The target is a YutD family protein from the Terrabacteria group.

Target sequence: MIIVNGKVFELVKEYREAFNEQVFREKYTEALDKYDVIVGDISSNILRLKGFTTKDPTSPNYVKNIPDYINESCNYNCPYFILKRVKNNE

Starting antibody Fv, numbered sequentially along each chain: VH: QVQLTESGPGLVAPSQSLSITCTVSGFSVTDYNLHWVRQPPGKGLEWLVVIELEVMPTYNSALKSRLSISKDNSKSQVFLKMNSLQTDDTAMYYCARSLVLQYWGQGTTLTVSS VL: DIELTQSPATLSVTPGDSVSLSCRASQSVSRKLHWYQQKSHESPRLLIKYASTLESGIPSRFSGSGSGTDFTLSINSVETEDFGMYFCQQHSISRYTFGGGTKLEIK

The two are predicted to dock like this:
């Protein structure tokens, strides 16, 4: 369970030890606030974050596009992780 | 409170197919990973499958050709379907939640016998 | 898939004894190794996550250590409610695997 700007995330998937909480916090920006899923990948030792959504099937960022993103954007066999925003304690 | 409850047919003949249901409460099935794990009588635990979000599931490689998993978000349910049942599929079947299997249901027994 | 080998298969002890259970992985799982307890006729219960983090509500007599391929679950001063099966489990590479289990039984 990861908390950033009052938002709670569940780690859904981690491939090749890609997730480092401190590095994630450093790379997180407000541009990601509108997404309920975050994919992080490590290409050339640099963490990149991309937002996805479970809520709009017509979006280019719909979660079913995550496999295509990984295959097209990550180097072969690159480390990656997936976070899902979960409901706050309210 | 988080609860998971498994239900299934109990007894099935060999070579048939079945569906086992996990009904959940206290959380949304879209927010968490859901797993199926089985345990033959007197034996250890065998992980079968996880479904993450609404993306493709990941299956135990030895059983992949016989398994499928799906969710029905409106009913708060997760389903395990198994084909080509054999007597060695007899086991207690559990559903569990999260990346680390933190919450478990009580299990449902499946017996595959002529 | 990553194989987990638990040893010993059975430990016979008297309440009050301290014990250690071993789990060895066929390749490194880093710290993605978790421990579960299962008592007779019950579902498994998470004890230790990520090698050494005690799950909420688990007594402090339980502890875990290790990284990579070699992991240990320790029970300091075994109590009567601790008898049962103990499983290790990993999720390092996409797929989950369990060890074969260690039975902790009364001597």

All structures and binding outcomes here are computed predictions, not measurements.

The first mutant combines heavy-chain S98R with light-chain S92Y, and it ranks higher than the starting design. In CDR-H3, a hydrogen bond to target E10 becomes a salt bridge. In CDR-L3, where serine only grazes target E14, the tyrosine rests against target R16 and the two form a backbone hydrogen bond. Either edit could account for the gain, and both carry forward in the incumbent, the best design so far.

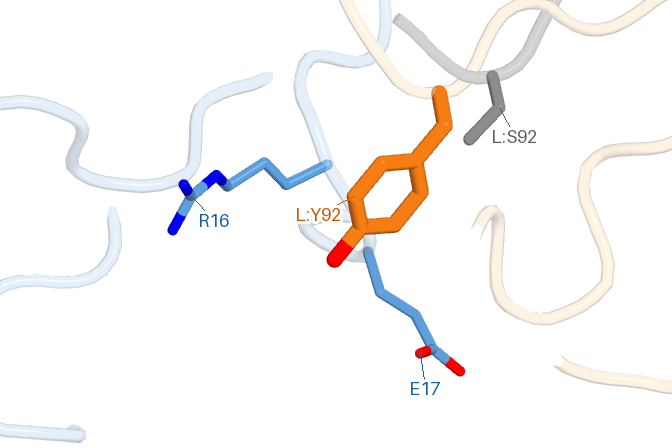
Light-chain S92Y beside target R16 and E17, with the old side chain gray, the new one orange and target residues blue. Dashes in these pictures mark polar contacts in a single prediction; the text goes by what most predictions agree on, which may be fewer bonds.

Heavy-chain L99I is predicted to bind far worse than the incumbent. The CDR-H3 leucine lies against L11 on a target strand, while the mutant cannot be placed on the target with confidence. Isoleucine is similarly hydrophobic but branches closer to the backbone, so shape may matter here.

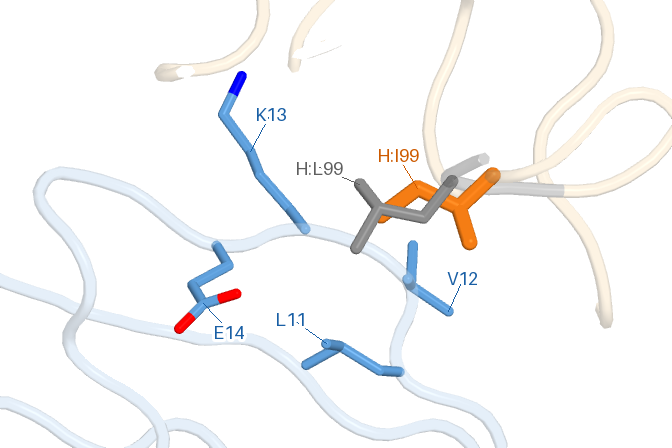
Heavy-chain L99I with target L11, V12, K13 and E14.

Light-chain Y50E is predicted to improve binding. The CDR-L2 tyrosine makes only marginal contact with target L11. The glutamate sits near target E14, where like charges should repel, and heavy-chain N33 and E52 lose their packing against target V12. These contacts do not explain the gain, but E50 joins the incumbent.

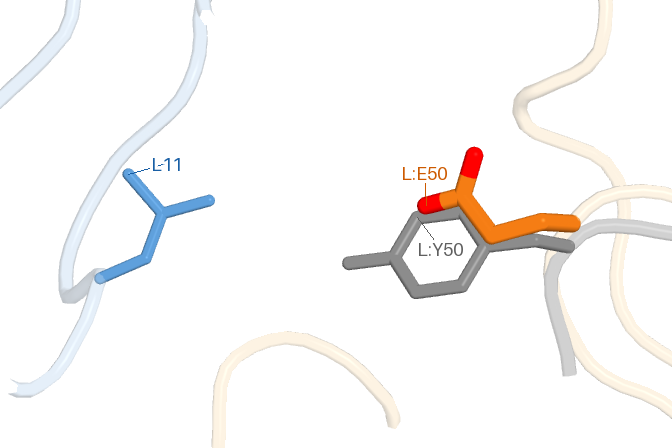
Light-chain Y50E near target L11.

Heavy-chain D31W/V55W ranks far lower. In CDR-H1, the aspartate forms a salt bridge with target K84 and touches target V86, whereas tryptophan merely leans on K84. In CDR-H2, W55 keeps the valine's contacts with target V63 and K64 and adds P67, but heavy-chain L53 loses target V37. The missing charge pair or crowding by the large rings could be responsible.

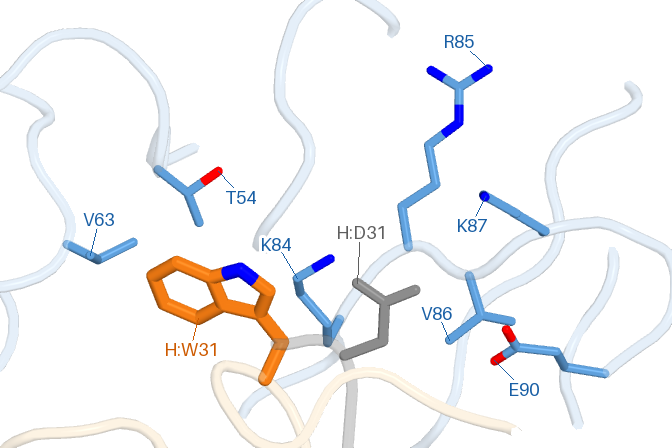
Heavy-chain D31W among target K84, V86 and E90.

Heavy-chain L99Y makes a poorer predicted binder. In the incumbent, the leucine touches both target L11 and K13, and tyrosine keeps only L11. Contacts shift elsewhere too: packing against target V12 returns, while heavy-chain V55 loses target V63 and light-chain K32 loses target E17. The larger ring may change how the antibody sits along the strand.

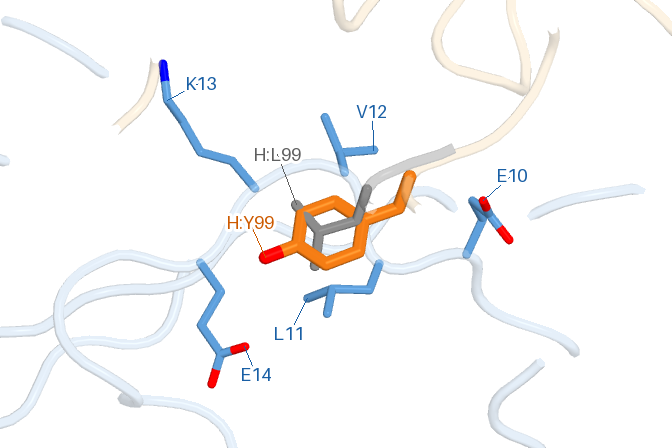
Heavy-chain L99Y along target residues E10 to E14.

With heavy-chain V55Y/M56I and light-chain S30K, predicted binding is about unchanged. In CDR-H2, Y55 adds target Y62 to the valine's contacts, but I56 gives up the methionine's contact with target I66. In CDR-L1, K30 lies against target E17 without the serine's hydrogen bond, and neighboring light-chain R31 gains a backbone hydrogen bond to that glutamate. Gains and losses may cancel, and none of these edits is kept.

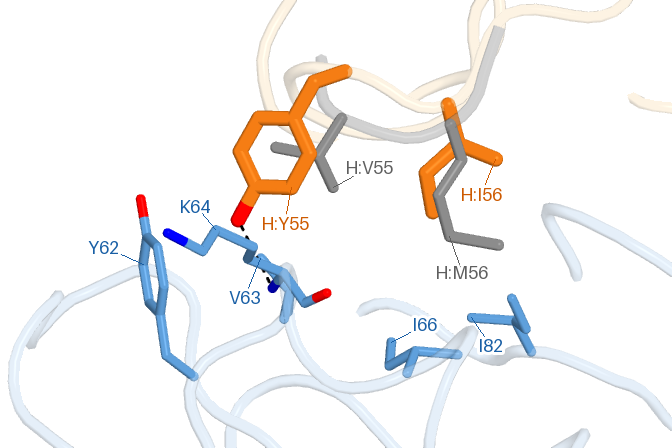
Heavy-chain V55Y/M56I with target Y62, V63, K64, I66 and I82.

Heavy-chain N33A/V55Y/R98S ranks far higher and becomes the incumbent. Y55 trades the valine's contacts with target V63 and K64 for packing and a hydrogen bond with target Y62, a pairing that suits a ring bearing a hydroxyl. The other edits remove polar contacts: A33 in CDR-H1 loses the hydrogen bond to the backbone of target V12, and restoring S98 ends the salt bridge with target E10. Nearby, heavy-chain E52 regains target V12 and heavy-chain L53 leaves target K84. Smaller side chains may let the loops settle more favorably, although no single edit can be credited. The salt bridge with E10 is evidently dispensable in this setting.

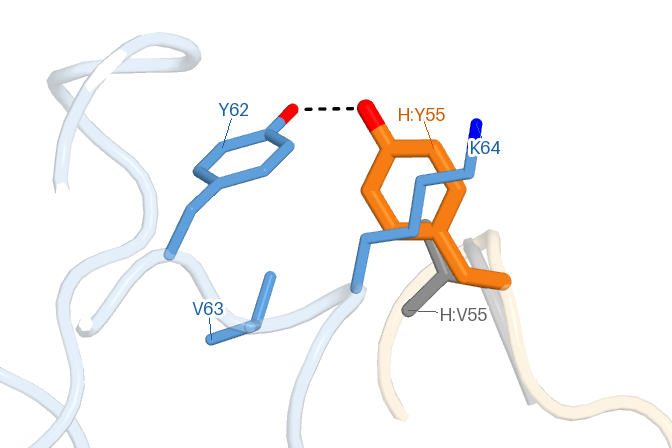
Heavy-chain V55Y beside target Y62, V63 and K64.

Light-chain S30K/E50Y is predicted to impair binding. Lysine again replaces the hydrogen bond to target E17 with simple packing, and forms no salt bridge despite its opposite charge. The restored Y50 removes the like-charge pairing with target E14 but finds no steady partner. The result agrees with the earlier preference for E50, though the lost hydrogen bond may also contribute.

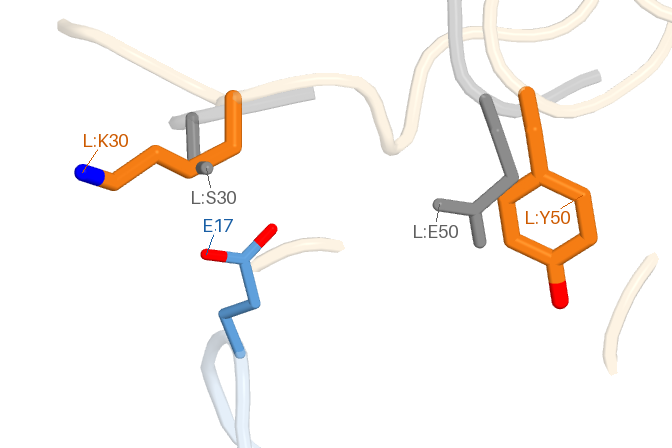
Light-chain S30K/E50Y with target E17.

Pairing heavy-chain M56I with light-chain K32S gives a far poorer predicted binder. In the incumbent, the flexible methionine reaches a hydrophobic patch formed by target I66, P67 and I82. K32, in CDR-L1, makes a salt bridge with target E14 and touches E17. The mutant has no reliable modelled position, so its contacts are unknown, but shorter side chains plausibly fail to reach these partners.

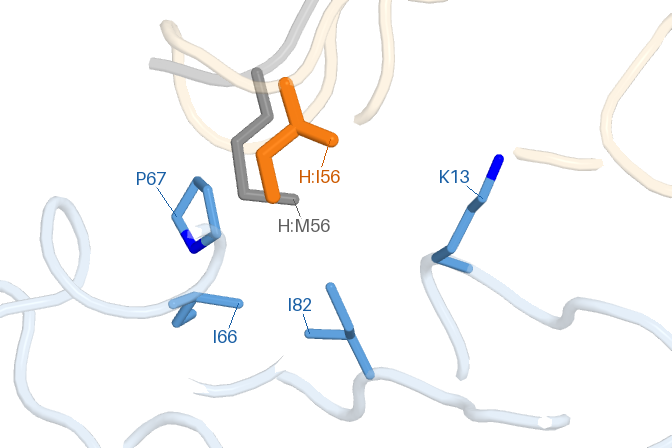
Heavy-chain M56I with target K13, I66, P67 and I82.

Heavy-chain Y32D/S98V is predicted to destabilize the complex greatly. Y32 in CDR-H1 rests against target E10 and V86 and hydrogen-bonds to E90, while S98 scarcely reaches target E10. How the mutant would dock is uncertain. Aspartate removes the ring and would put a negative charge near target glutamates, a likely cost, though the valine may share the blame.

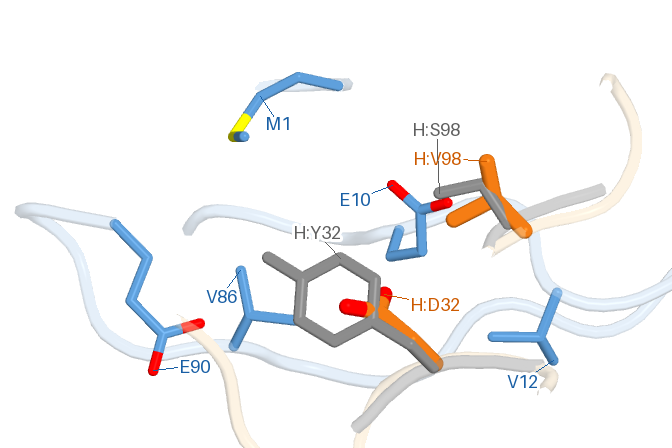
Heavy-chain Y32D/S98V overlaid on the incumbent's pose, with target E10, V12, V86 and E90.

Heavy-chain Y32W together with light-chain Y92F ranks lower. Tryptophan retains the contacts with target E10 and V86 and the hydrogen bond to E90. Phenylalanine keeps both the packing and the backbone hydrogen bond with target R16, and adds target E17. With so much preserved, the contacts offer no clear reason for the drop.

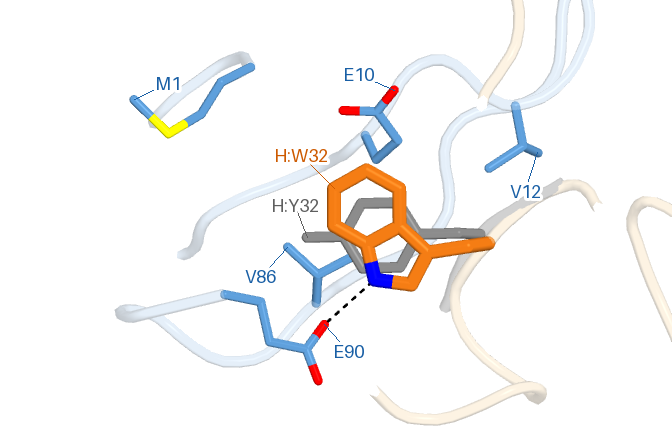
Heavy-chain Y32W among target E10, V86 and E90.

The mutant carrying heavy-chain L99Y and light-chain S30K is predicted to bind far worse. As before, Y99 holds target L11 but loses K13, and K30 gives up the serine's hydrogen bond to target E17. Light-chain R31 and Y92 pick up contacts with that glutamate, apparently without compensating. L99Y alone ranks lower against the earlier incumbent, so it probably accounts for part of this loss.

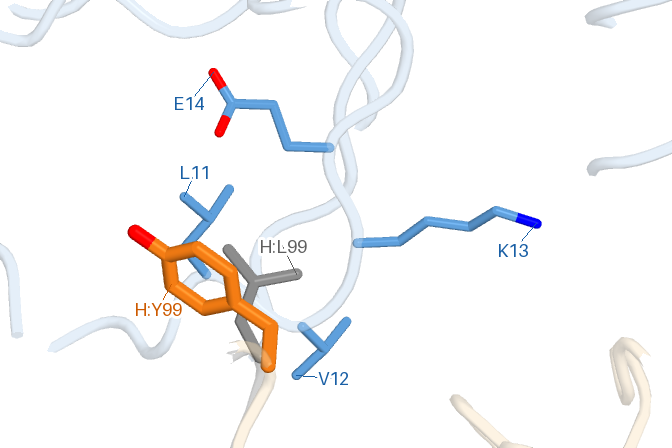
Heavy-chain L99Y beside target L11, V12, K13 and E14.

Light-chain I93E ranks about level with the incumbent and is not kept. This CDR-L3 position still touches target Y15, and the glutamate adds packing and a salt bridge with target R16. Heavy-chain L53 also regains target K84. A surface charge pair often does little more than repay the cost of displacing water from both charges, which may be the case here.

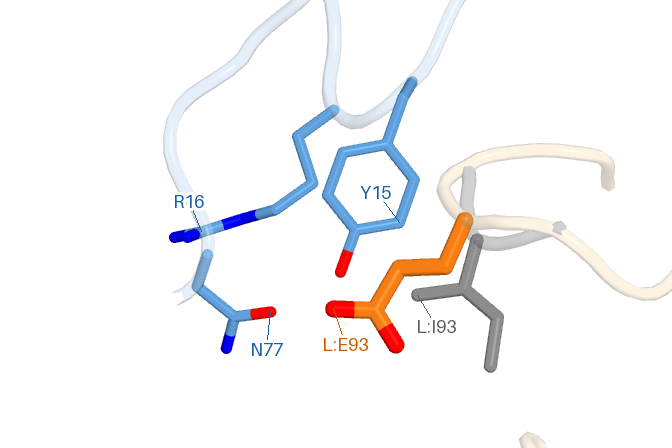
Light-chain I93E with target Y15, R16 and N77.

Heavy-chain F27H/L53Y is predicted to impair binding severely. F27 in CDR-H1 has no consistent target contact, whereas L53 in CDR-H2 nestles against target V37 and V63. No trustworthy arrangement emerges for the mutant. Tyrosine may be too bulky for that hydrophobic spot, or histidine may weaken the internal support of CDR-H1.

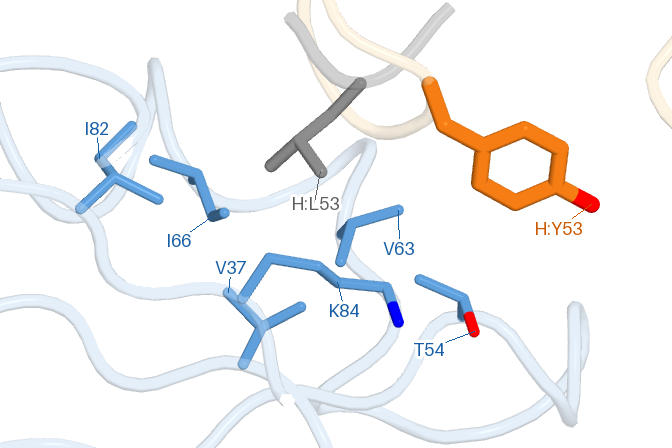
Heavy-chain L53Y overlaid on the incumbent's pose, with target V37, V63, I66 and I82.

Heavy-chain L99P ranks far lower. The leucine spans target L11 and K13, and with proline the prediction settles on no convincing complex. Proline has less reach, lacks a backbone NH and restricts the backbone, so it could both remove packing and distort CDR-H3.

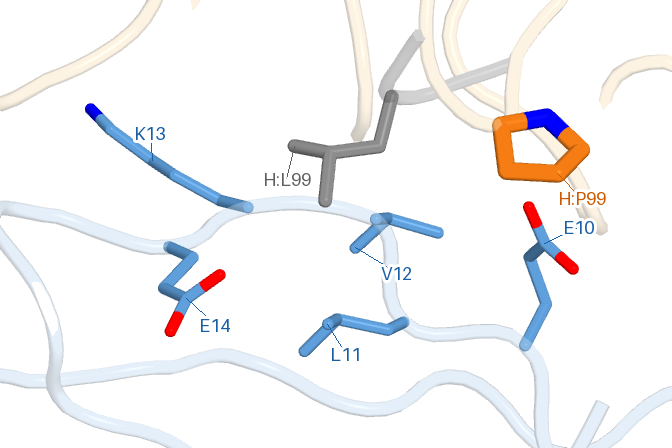
Heavy-chain L99P overlaid on the incumbent's pose, along target residues E10 to E14.

The best design overall carries heavy-chain N33A/V55Y and light-chain Y50E/S92Y, with heavy-chain position 98 back at its original serine. It ranks far higher than the starting design, and its interface is predicted with confidence.

Final sequence: VH: QVQLTESGPGLVAPSQSLSITCTVSGFSVTDYALHWVRQPPGKGLEWLVVIELEYMPTYNSALKSRLSISKDNSKSQVFLKMNSLQTDDTAMYYCARSLVLQYWGQGTTLTVSS VL: DIELTQSPATLSVTPGDSVSLSCRASQSVSRKLHWYQQKSHESPRLLIKEASTLESGIPSRFSGSGSGTDFTLSINSVETEDFGMYFCQQHYISRYTFGGGTKLEIK

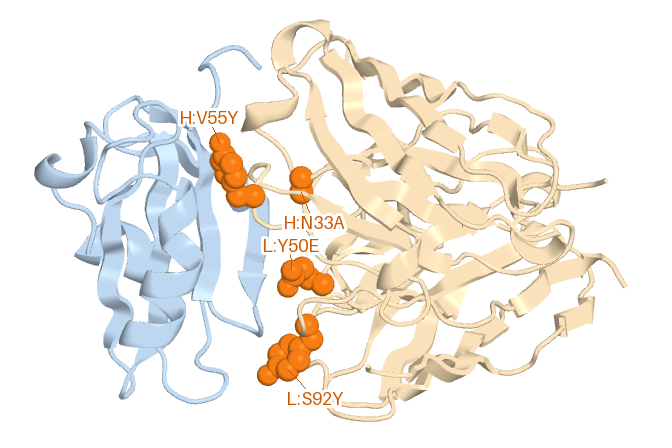
The whole final complex, with the target pale blue, the antibody pale orange and side chains that differ from the start as orange spheres.

The predictions favor a binder that covers the target's stretch from E10 to E17 with both chains and meets the hydrophobic surface around target V37, V63 and I66 with CDR-H2. The clearest preference is for leucine at heavy-chain 99, against target L11 and K13, where isoleucine, tyrosine and proline all rank lower. Evidence from combined edits supports keeping heavy-chain D31 as the acidic partner of target K84, heavy-chain Y32 and Y55 as hydrogen-bonding rings, and heavy-chain L53 and M56 as nonaromatic hydrophobic contacts. Small residues at heavy-chain 33 and 98 do well alongside Y55.

On the light chain, the favored design offers S30 as a hydrogen-bond partner for target E17, K32 as a positive charge for target E14, and Y92 as a ring against target R16, although none is tested alone. Glutamate outranks tyrosine at light-chain 50 for unclear reasons, and light-chain 93 accepts isoleucine or glutamate. The predictions discourage combinations that put tryptophan at heavy-chain 31 or 32, an acid at heavy-chain 32, or tyrosine at heavy-chain 53. They also caution against assuming that an added salt bridge or a larger side chain makes a better predicted binder.